# Mutating a minibinder against an L,D-TPase catalytic domain-containing protein

The target was an L,D-TPase catalytic domain-containing protein from Alphaproteobacteria.

Target sequence: MSADFIAHADGRFLLAGRETRCSVGRSGVVAAEEKREGDGFSPAGTWPMRRVFYRPDRLEAPKTLLPLIALTPEDGWCDAPDDPLYNRWVKLPYAASHEKLWMEDHVYDVIVELGYNDDPPVPPLGSAIFLHLARPDWGPTAGCIAVTLEDMLEILRLSARGSEIQIQL

Starting binder: QKSEREKEIERLERILKALIKASRETIRKIHGTSDPEEAKRLLKMAEEINAMINIVEARLEELREQ

This is the structural model for those sequences.
Amino acid sequence: MSADFIAHADGRFLLAGRETRCSVGRSGVVAAEEKREGDGFSPAGTWPMRRVFYRPDRLEAPKTLLPLIALTPEDGWCDAPDDPLYNRWVKLPYAASHEKLWMEDHVYDVIVELGYNDDPPVPPLGSAIFLHLARPDWGPTAGCIAVTLEDMLEILRLSARGSEIQIQL
Amino acid sequence: QKSEREKEIERLERILKALIKASRETIRKIHGTSDPEEAKRLLKMAEEINAMINIVEARLEELREQ
């Protein structure tokens, strides 16, 4: 098997041999070289799982061998293609366009940073592609992969440095 | 010509790459086994590899900030 975590464009997710559900980008999945900032696609490919961010006010620290970071209200993610910190974690307040990672919504209660377009980032190929939590209505994402909290915690228990997620067309 | 600091950075980057590869291989073996005792041993090995990665990354951060 080439990968233990696989997100399919049709909303199937393979979790170490067990099939479960995910949401993908609202536009579907696209070849990584065709993806652009804001296009609503999830990028096909195999991406490293970098760091885990979580809401320490909402859940206990997930068990994982990935680097684990407690979110604060000052954590953001720059998505401005012209900015020198494009597709990087930033501290708020931040002048360029960015996502706020500390939200009232619960989808970012746990975030896994995926290594899409990060070594180095090349604008405007896309930013802020995460694995995060699904909305209750399973609505599509802007390009991230979303799973349930139960599945997220199992993924993290099975992950360490070098673990990857595959996104398939 | 590379300084001693630059040579050490390159050496540690090679070591880090090897450790990440070993981590991936160990996790793949954990996912592929149905034997709980083998899985326990492999998880302990993965924890040890992770500890070594953290040491190497801390040293790299130190050297890059000099």

Every structure and binding change described here came from a computational prediction, and none was observed in an experiment.

## L43F

With L43F in place, the binder was predicted to hold the target more tightly. Leu43, in the binder's second helix, had made no consistent contact, whereas phenylalanine just reached the target's Arg157. The larger ring may have helped fill the edge of the interface, though so light a touch is a thin explanation. This design became the reference.

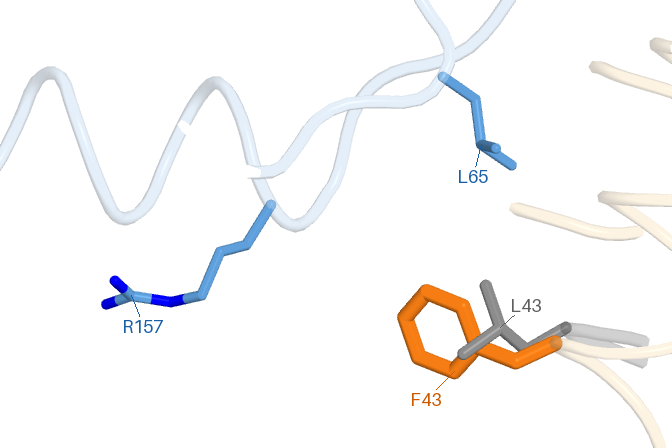
L43F beside the target's Leu65 and Arg157, with the old side chain in gray, the new one in orange and target residues in blue. Dashes in these pictures mark polar contacts in a single prediction; only those that persist from model to model count as bonds in the text.

## N54Q

There was reason to expect that N54Q would weaken binding. Asn54, also in the second helix, had formed a hydrogen bond with the target's Arg161. Glutamine carries the same amide one carbon farther out, but this variant could not be placed reliably on the target, so the fate of that bond was unclear. Asn54 stayed.

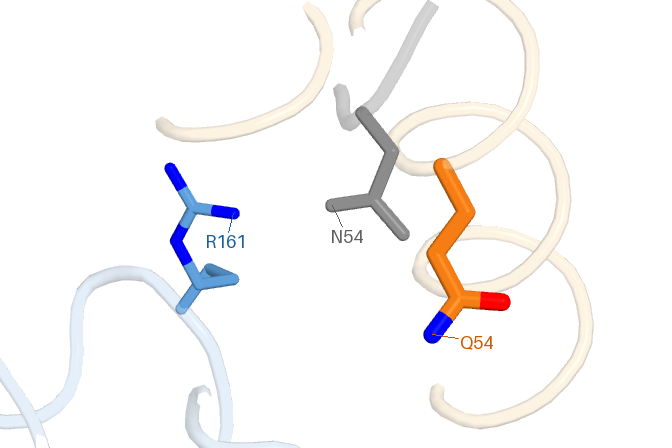
N54Q shown with the target's Arg161.

## N54W

Predicted binding after N54W was greatly reduced. The mutation replaced the small amide that bonded to the target's Arg161 with a large, rigid indole, and no dependable binding arrangement emerged. Crowding is a plausible cause, though only an inference. The reference was unchanged.

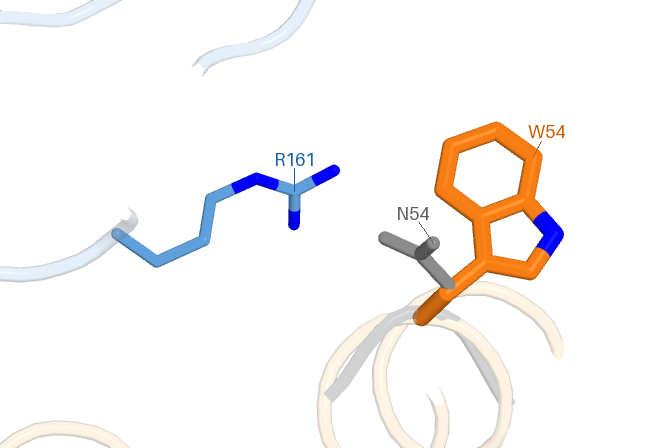
N54W laid onto the earlier design's pose, next to the target's Arg161.

## I20L

As a variant of the reference, I20L was a weaker binder in the prediction. Ile20, in the first helix, had only grazed the target's Arg161 and Gly162, while leucine settled against both. More contact therefore came with a poorer result, which the contacts alone did not explain. Ile20 was kept.

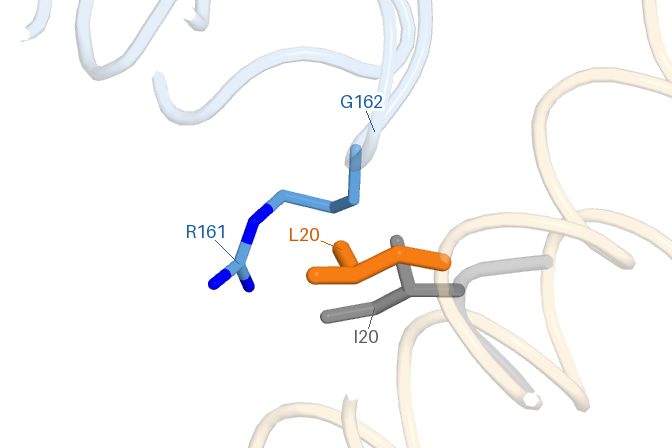
I20L near the target's Arg161 and Gly162.

## F43S

For the binder carrying F43S, the modelled association was less favorable than for the reference. The small serine lost the ring's light touch on the target's Arg157 and found no lasting partner of its own. The binder's Asn50 picked up contact with the target's Leu65, evidently without making up the difference. Like the original leucine, serine seemed to lack the reach needed here, and Phe43 remained.

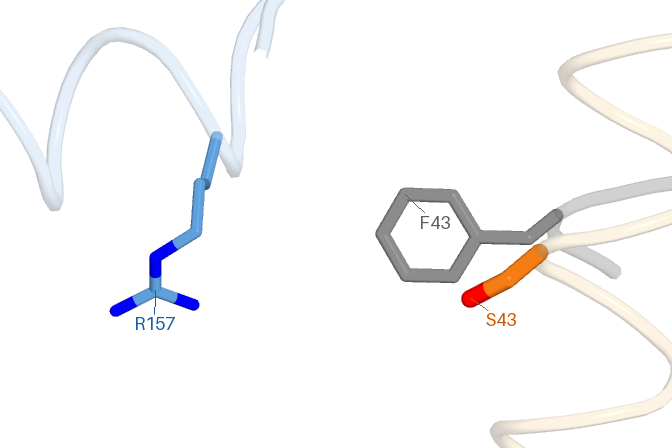
F43S alongside the target's Arg157.

## N54E

For N54E, predicted binding held about steady. The binder's Asn54 gave up its hydrogen bond to the target's Arg161, and glutamate formed no stable contact in its place, despite having the opposite charge to arginine. That bond thus looked dispensable, so its loss alone would be a poor explanation for the glutamine and tryptophan results. With no clear gain, the mutation was not carried forward.

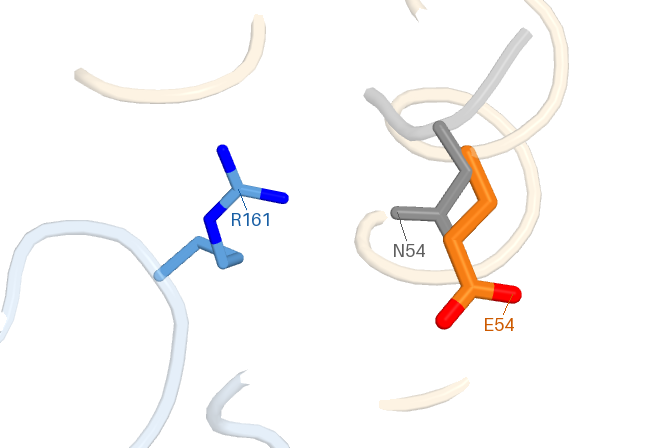
N54E shown with the target's Arg161.

## I53M

Once I53M was introduced, the binder was expected to bind much more loosely. Ile53, in the second helix, had rested against the target's Arg161, whose side chain offers a nonpolar stretch below its charged tip. Methionine is also hydrophobic, but it is longer, unbranched and more flexible, and the resulting complex was too uncertain to interpret. Isoleucine's compact shape may have been what mattered, and it was retained.

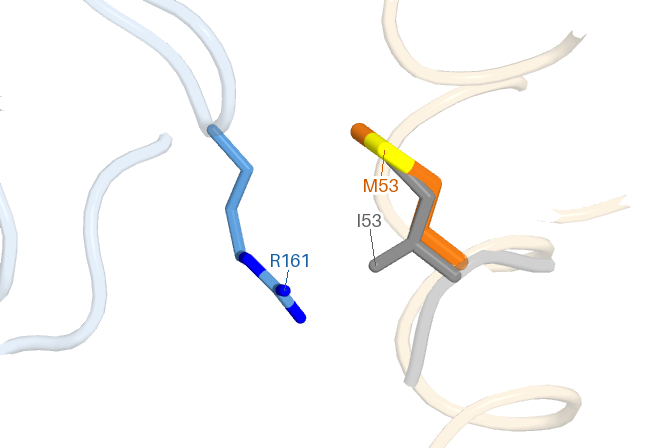
I53M next to the target's Arg161.

## I27M

The prediction gave reason to expect much stronger binding from I27M. Ile27, in the first helix, had contacted only the target's Ala160, whereas methionine lay along Leu158, Ser159 and Ala160. Elsewhere, the binder's His31 gained contact with the target's Phe5, and the binder's Asn50 with the target's Leu65.

Here a long, flexible side chain apparently could follow the target surface where it runs from helix into loop, covering ground that isoleucine could not. Met27 joined Phe43 in the new reference.

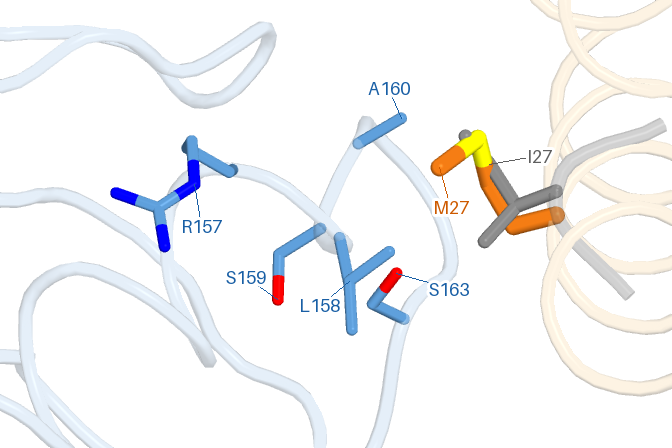
I27M with the target's Arg157, Leu158, Ser159, Ala160 and Ser163.

## H31R

Binding after H31R was predicted to improve. His31, in the first helix, had hydrogen-bonded to the target's Asp4 and the backbone of Leu158, while touching Asp4, Phe5, Ala16 and Leu158. Arginine kept the Leu158 bond and the contacts with Phe5, Ala16 and Leu158. It left Asp4 and instead lay against the target's Ala3, bonding to its backbone.

Neighboring residues changed too. The binder's Arg28 met the target's Ala3 and formed a salt bridge with Asp4, and the binder's Arg24 reached the target's Glu164, although the binder's Asn50 lost the target's Leu65. Arginine's length and multiple hydrogen-bond donors probably let it link two stretches of target backbone while leaving Asp4 to Arg28. The reference now carried I27M/H31R/L43F.

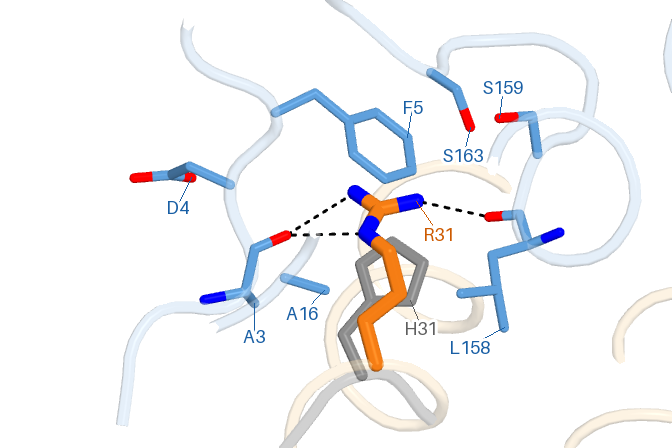
H31R among the target's Ala3, Asp4, Phe5, Ala16 and Leu158.

## F43Y

Set against the reference, F43Y was computed to be about as effective a binder. The binder's Phe43 had by now been brushing the target's Arg157 and Leu158, while tyrosine leaned against the target's Lys63 and Leu65 instead. Similar results with different partners suggested that an aromatic ring at this edge mattered more than exactly what it touched. Phenylalanine stayed.

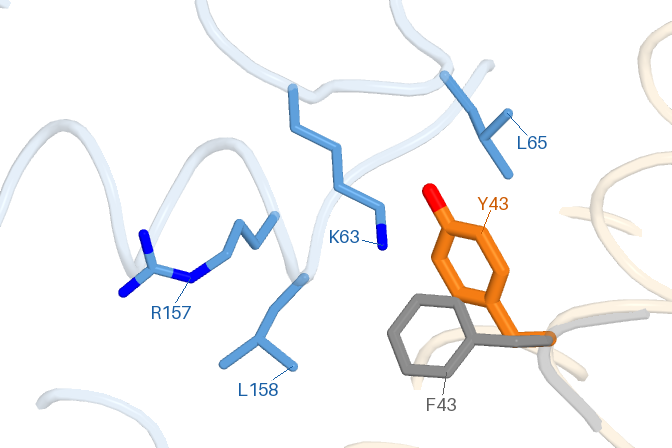
F43Y with the target's Lys63, Leu65, Arg157 and Leu158.

## E47G

With E47G, the predicted association was strongly disfavored relative to the reference. Glu47, in the second helix, had pressed against the target's Leu65, and glycine left only a faint contact. The binder's Arg24 lost the target's Glu164, and its Arg28 lost Ala3 and the salt bridge to Asp4. The binder's Arg31 took over that salt bridge, and its Asn50 touched the target's Leu65.

Glutamate's methylene groups had probably served as a nonpolar surface for the leucine, and glycine also tends to destabilize helices. Either effect could have contributed. Glu47 was kept.

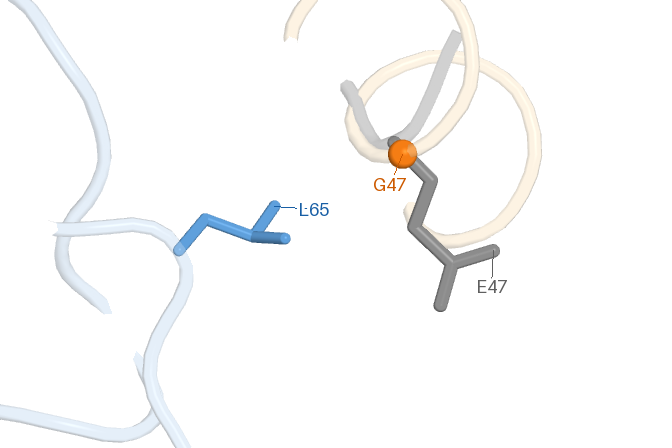
E47G beside the target's Leu65.

## N50F

For N50F, computed binding was far lower. Asn50, in the second helix, had sat against the target's Arg161 and hydrogen-bonded to its backbone. A phenyl ring cannot make that bond and needs much more room, which may be why no credible docked structure was obtained. The reference kept Asn50.

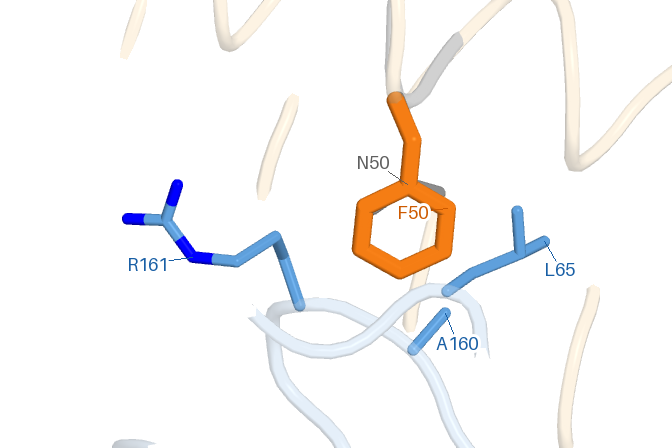
N50F laid onto the earlier design's pose, with the target's Leu65, Ala160 and Arg161.

## R31E

After the switch to R31E, the binder was predicted to grip the target far more loosely. Glutamate lost the arginine's backbone bonds to the target's Ala3 and Leu158, along with the surrounding nonpolar contacts. It ended up against the target's Asp4, where two negative charges would be expected to repel.

The binder's Arg24, Met27 and Arg28 also lost the target's Glu164, Ser159 and Ala3, respectively. New hydrogen bonds from the binder's Arg28 to the backbone of the target's Ser2, and from the binder's Asn54 to the target's Arg161, did not compensate. Arg31 stayed.

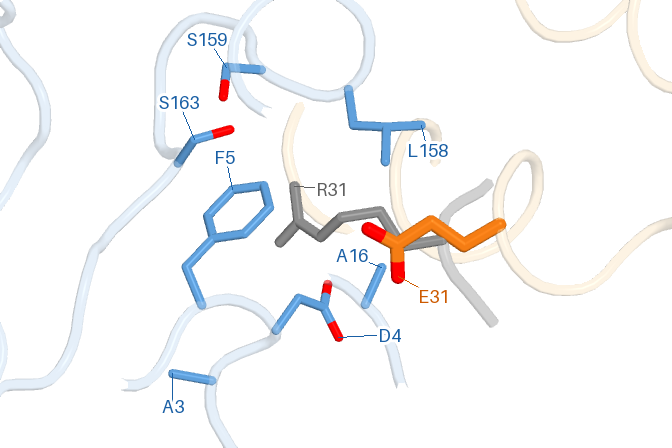
R31E with the target's Ala3, Asp4, Phe5, Ala16 and Leu158.

## R31L

Weaker binding was the expectation for R31L. Leucine touched the target's Asp4, Ala16 and Leu158, but it did not contact Ala3 or Phe5, and its side chain could supply neither backbone hydrogen bond. The binder's Arg24 and Arg28 again lost the target's Glu164 and Ala3. A purely hydrophobic residue seemed to do only part of arginine's job, and it was not adopted.

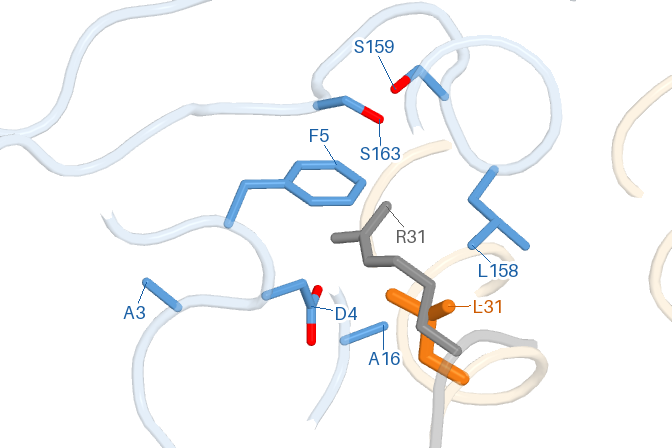
R31L near the target's Ala3, Asp4, Phe5, Ala16 and Leu158.

## R31Y

Modelled binding after R31Y dropped sharply. Tyrosine hydrogen-bonded to the target's Asp4 and the backbone of Leu158 and touched Asp4, Ala16 and Leu158, but missed Ala3 and Phe5. The binder's Arg24, Met27 and Arg28 lost the target's Glu164, Ser159 and Ala3, while its Asn50 gained Leu65.

Although tyrosine formed hydrogen bonds, it fared worse than leucine. Its rigid ring may have disturbed the seating of the first helix: both tyrosine and glutamate, the two most damaging replacements so far at this position, cost Met27 some of its contact. Arg31 was retained.

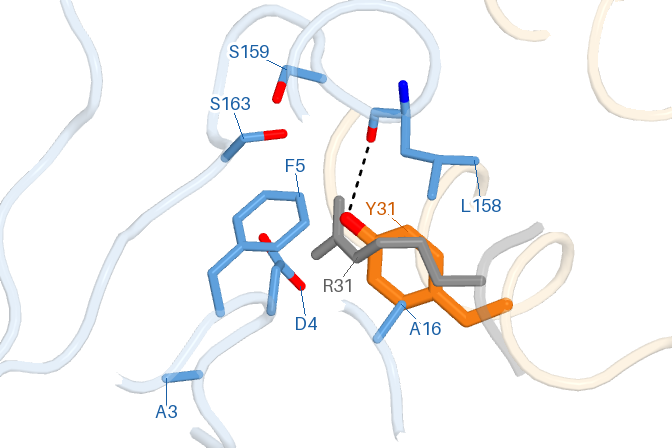
R31Y among the target's Ala3, Asp4, Phe5, Ala16 and Leu158.

## A46V

Compared with the reference, A46V was predicted to be a much weaker binder. Ala46, in the second helix, had only skimmed the target's Leu65, and with valine there the binder's placement became unreliable. The light contact may have concealed a tight space, and valine's branching also suits a helix less well than alanine. Ala46 stayed.

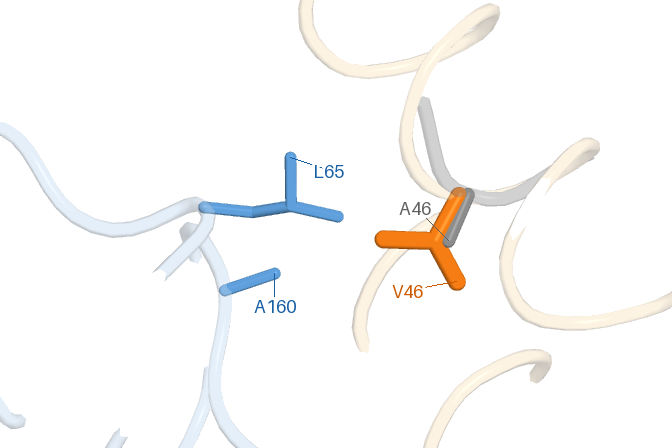
A46V laid onto the earlier design's pose, beside the target's Leu65 and Ala160.

## A46W

For the binder with A46W, association was computed to be far less favorable. Tryptophan put a double ring where a methyl group had just met the target's Leu65, and again there was no trustworthy complex to inspect. Together with valine, this suggested that the position had little room to spare. The reference was unchanged.

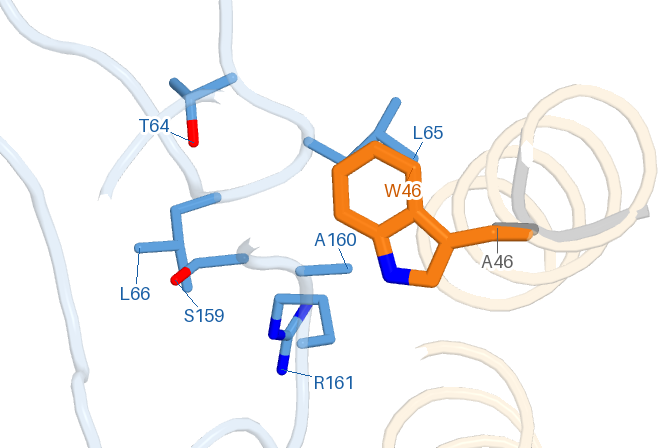
A46W laid onto the earlier design's pose, with the target's Thr64, Leu65, Leu66, Ser159, Ala160 and Arg161.

## R31K

For R31K, binding was predicted to be lower. Lysine preserved the positive charge, the bond to the backbone of the target's Leu158, and the contacts with Phe5, Ala16 and Leu158. However, it formed a salt bridge with the target's Asp4 and lost Ala3 entirely. The binder's Arg24 and Arg28 once more lost the target's Glu164 and Ala3.

Charge alone was apparently not enough. Arginine's broad guanidinium group was the only one tried here that bonded to both backbone sites, and Arg31 was kept.

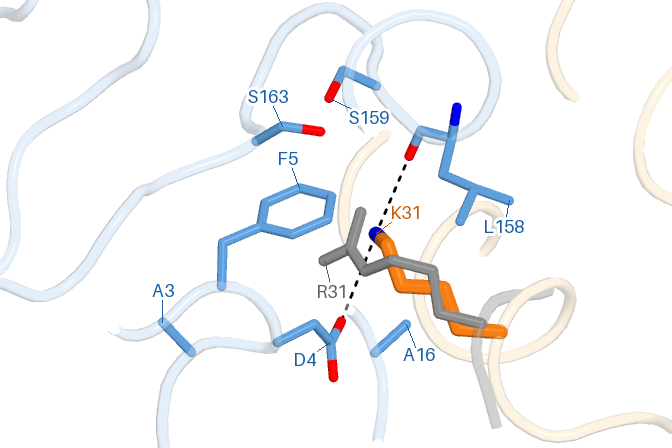
R31K with the target's Ala3, Asp4, Phe5, Ala16 and Leu158.

## N50K

Once N50K was made, the binder was expected to bind much less tightly. The short amide of the binder's Asn50, which bonded to the backbone of the target's Arg161, gave way to a long, positive side chain, and no reliable binding mode was found. Repulsion from Arg161 was possible, but neutral phenylalanine had also done badly, so excess size or loss of the amide's fit would better explain both. Asn50 remained.

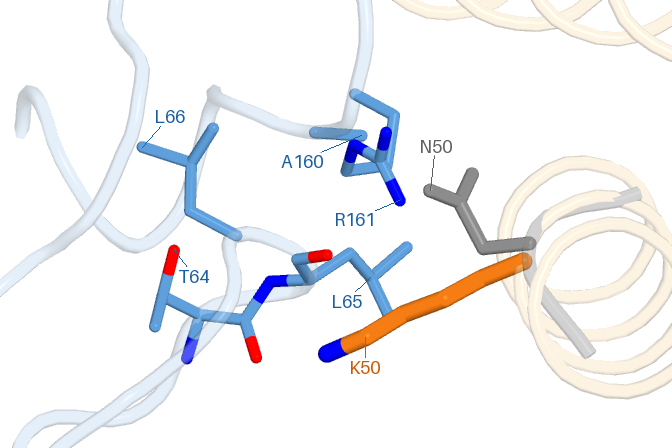
N50K laid onto the earlier design's pose, with the target's Thr64, Leu65, Leu66, Ala160 and Arg161.

## The resulting design

The best design overall was I27M/H31R/L43F. It was predicted to bind far better than the starting binder, with a confidently modelled interface.

Final binder: QKSEREKEIERLERILKALIKASRETMRKIRGTSDPEEAKRLFKMAEEINAMINIVEARLEELREQ

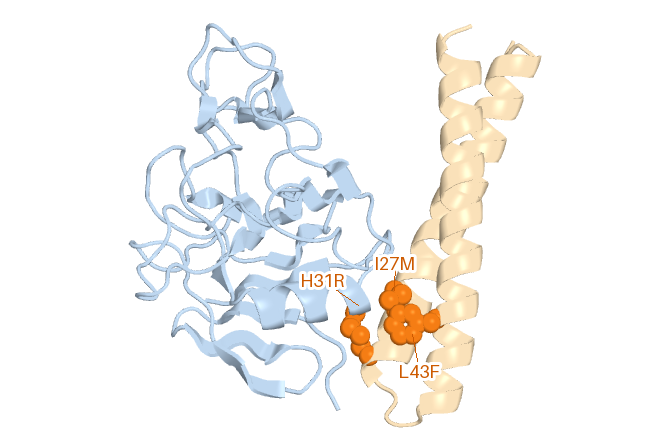
The whole final complex, with the target in pale blue, the binder in pale orange and the side chains that differ from the start as orange spheres.

## What the target wants from a binder

On the binder's first helix, the predictions favored a long, flexible methionine at 27, lying along the target's Leu158 to Ala160, and arginine at 31, linking the backbones of the target's Ala3 and Leu158 while covering Phe5 and Ala16. That arrangement came with the binder's Arg28 pairing with the target's Asp4 and its Arg24 touching Gly162 and Glu164. Glutamate and tyrosine were the choices most to avoid at 31, but histidine, leucine and lysine also fell short.

Around the target's Arg161, the predictions favored keeping the binder's small amide Asn50 and its branched Ile53 and Ile20. The binder's Ser23 bonded to that arginine's backbone and its Glu57 formed a salt bridge with the side chain, though neither was mutated. Binder position 54 accepted asparagine or glutamate, but did worse with glutamine and much worse with tryptophan.

Toward the target's Leu65 and Arg157, the predictions favored an aromatic ring at binder position 43, a small alanine at 46, and glutamate over glycine at 47. Extra bulk at 46 or 50 was strongly disfavored. Overall, modelled binding gained from longer side chains at 27 and 31 and a ring at 43, with the middle of the second helix left as it was.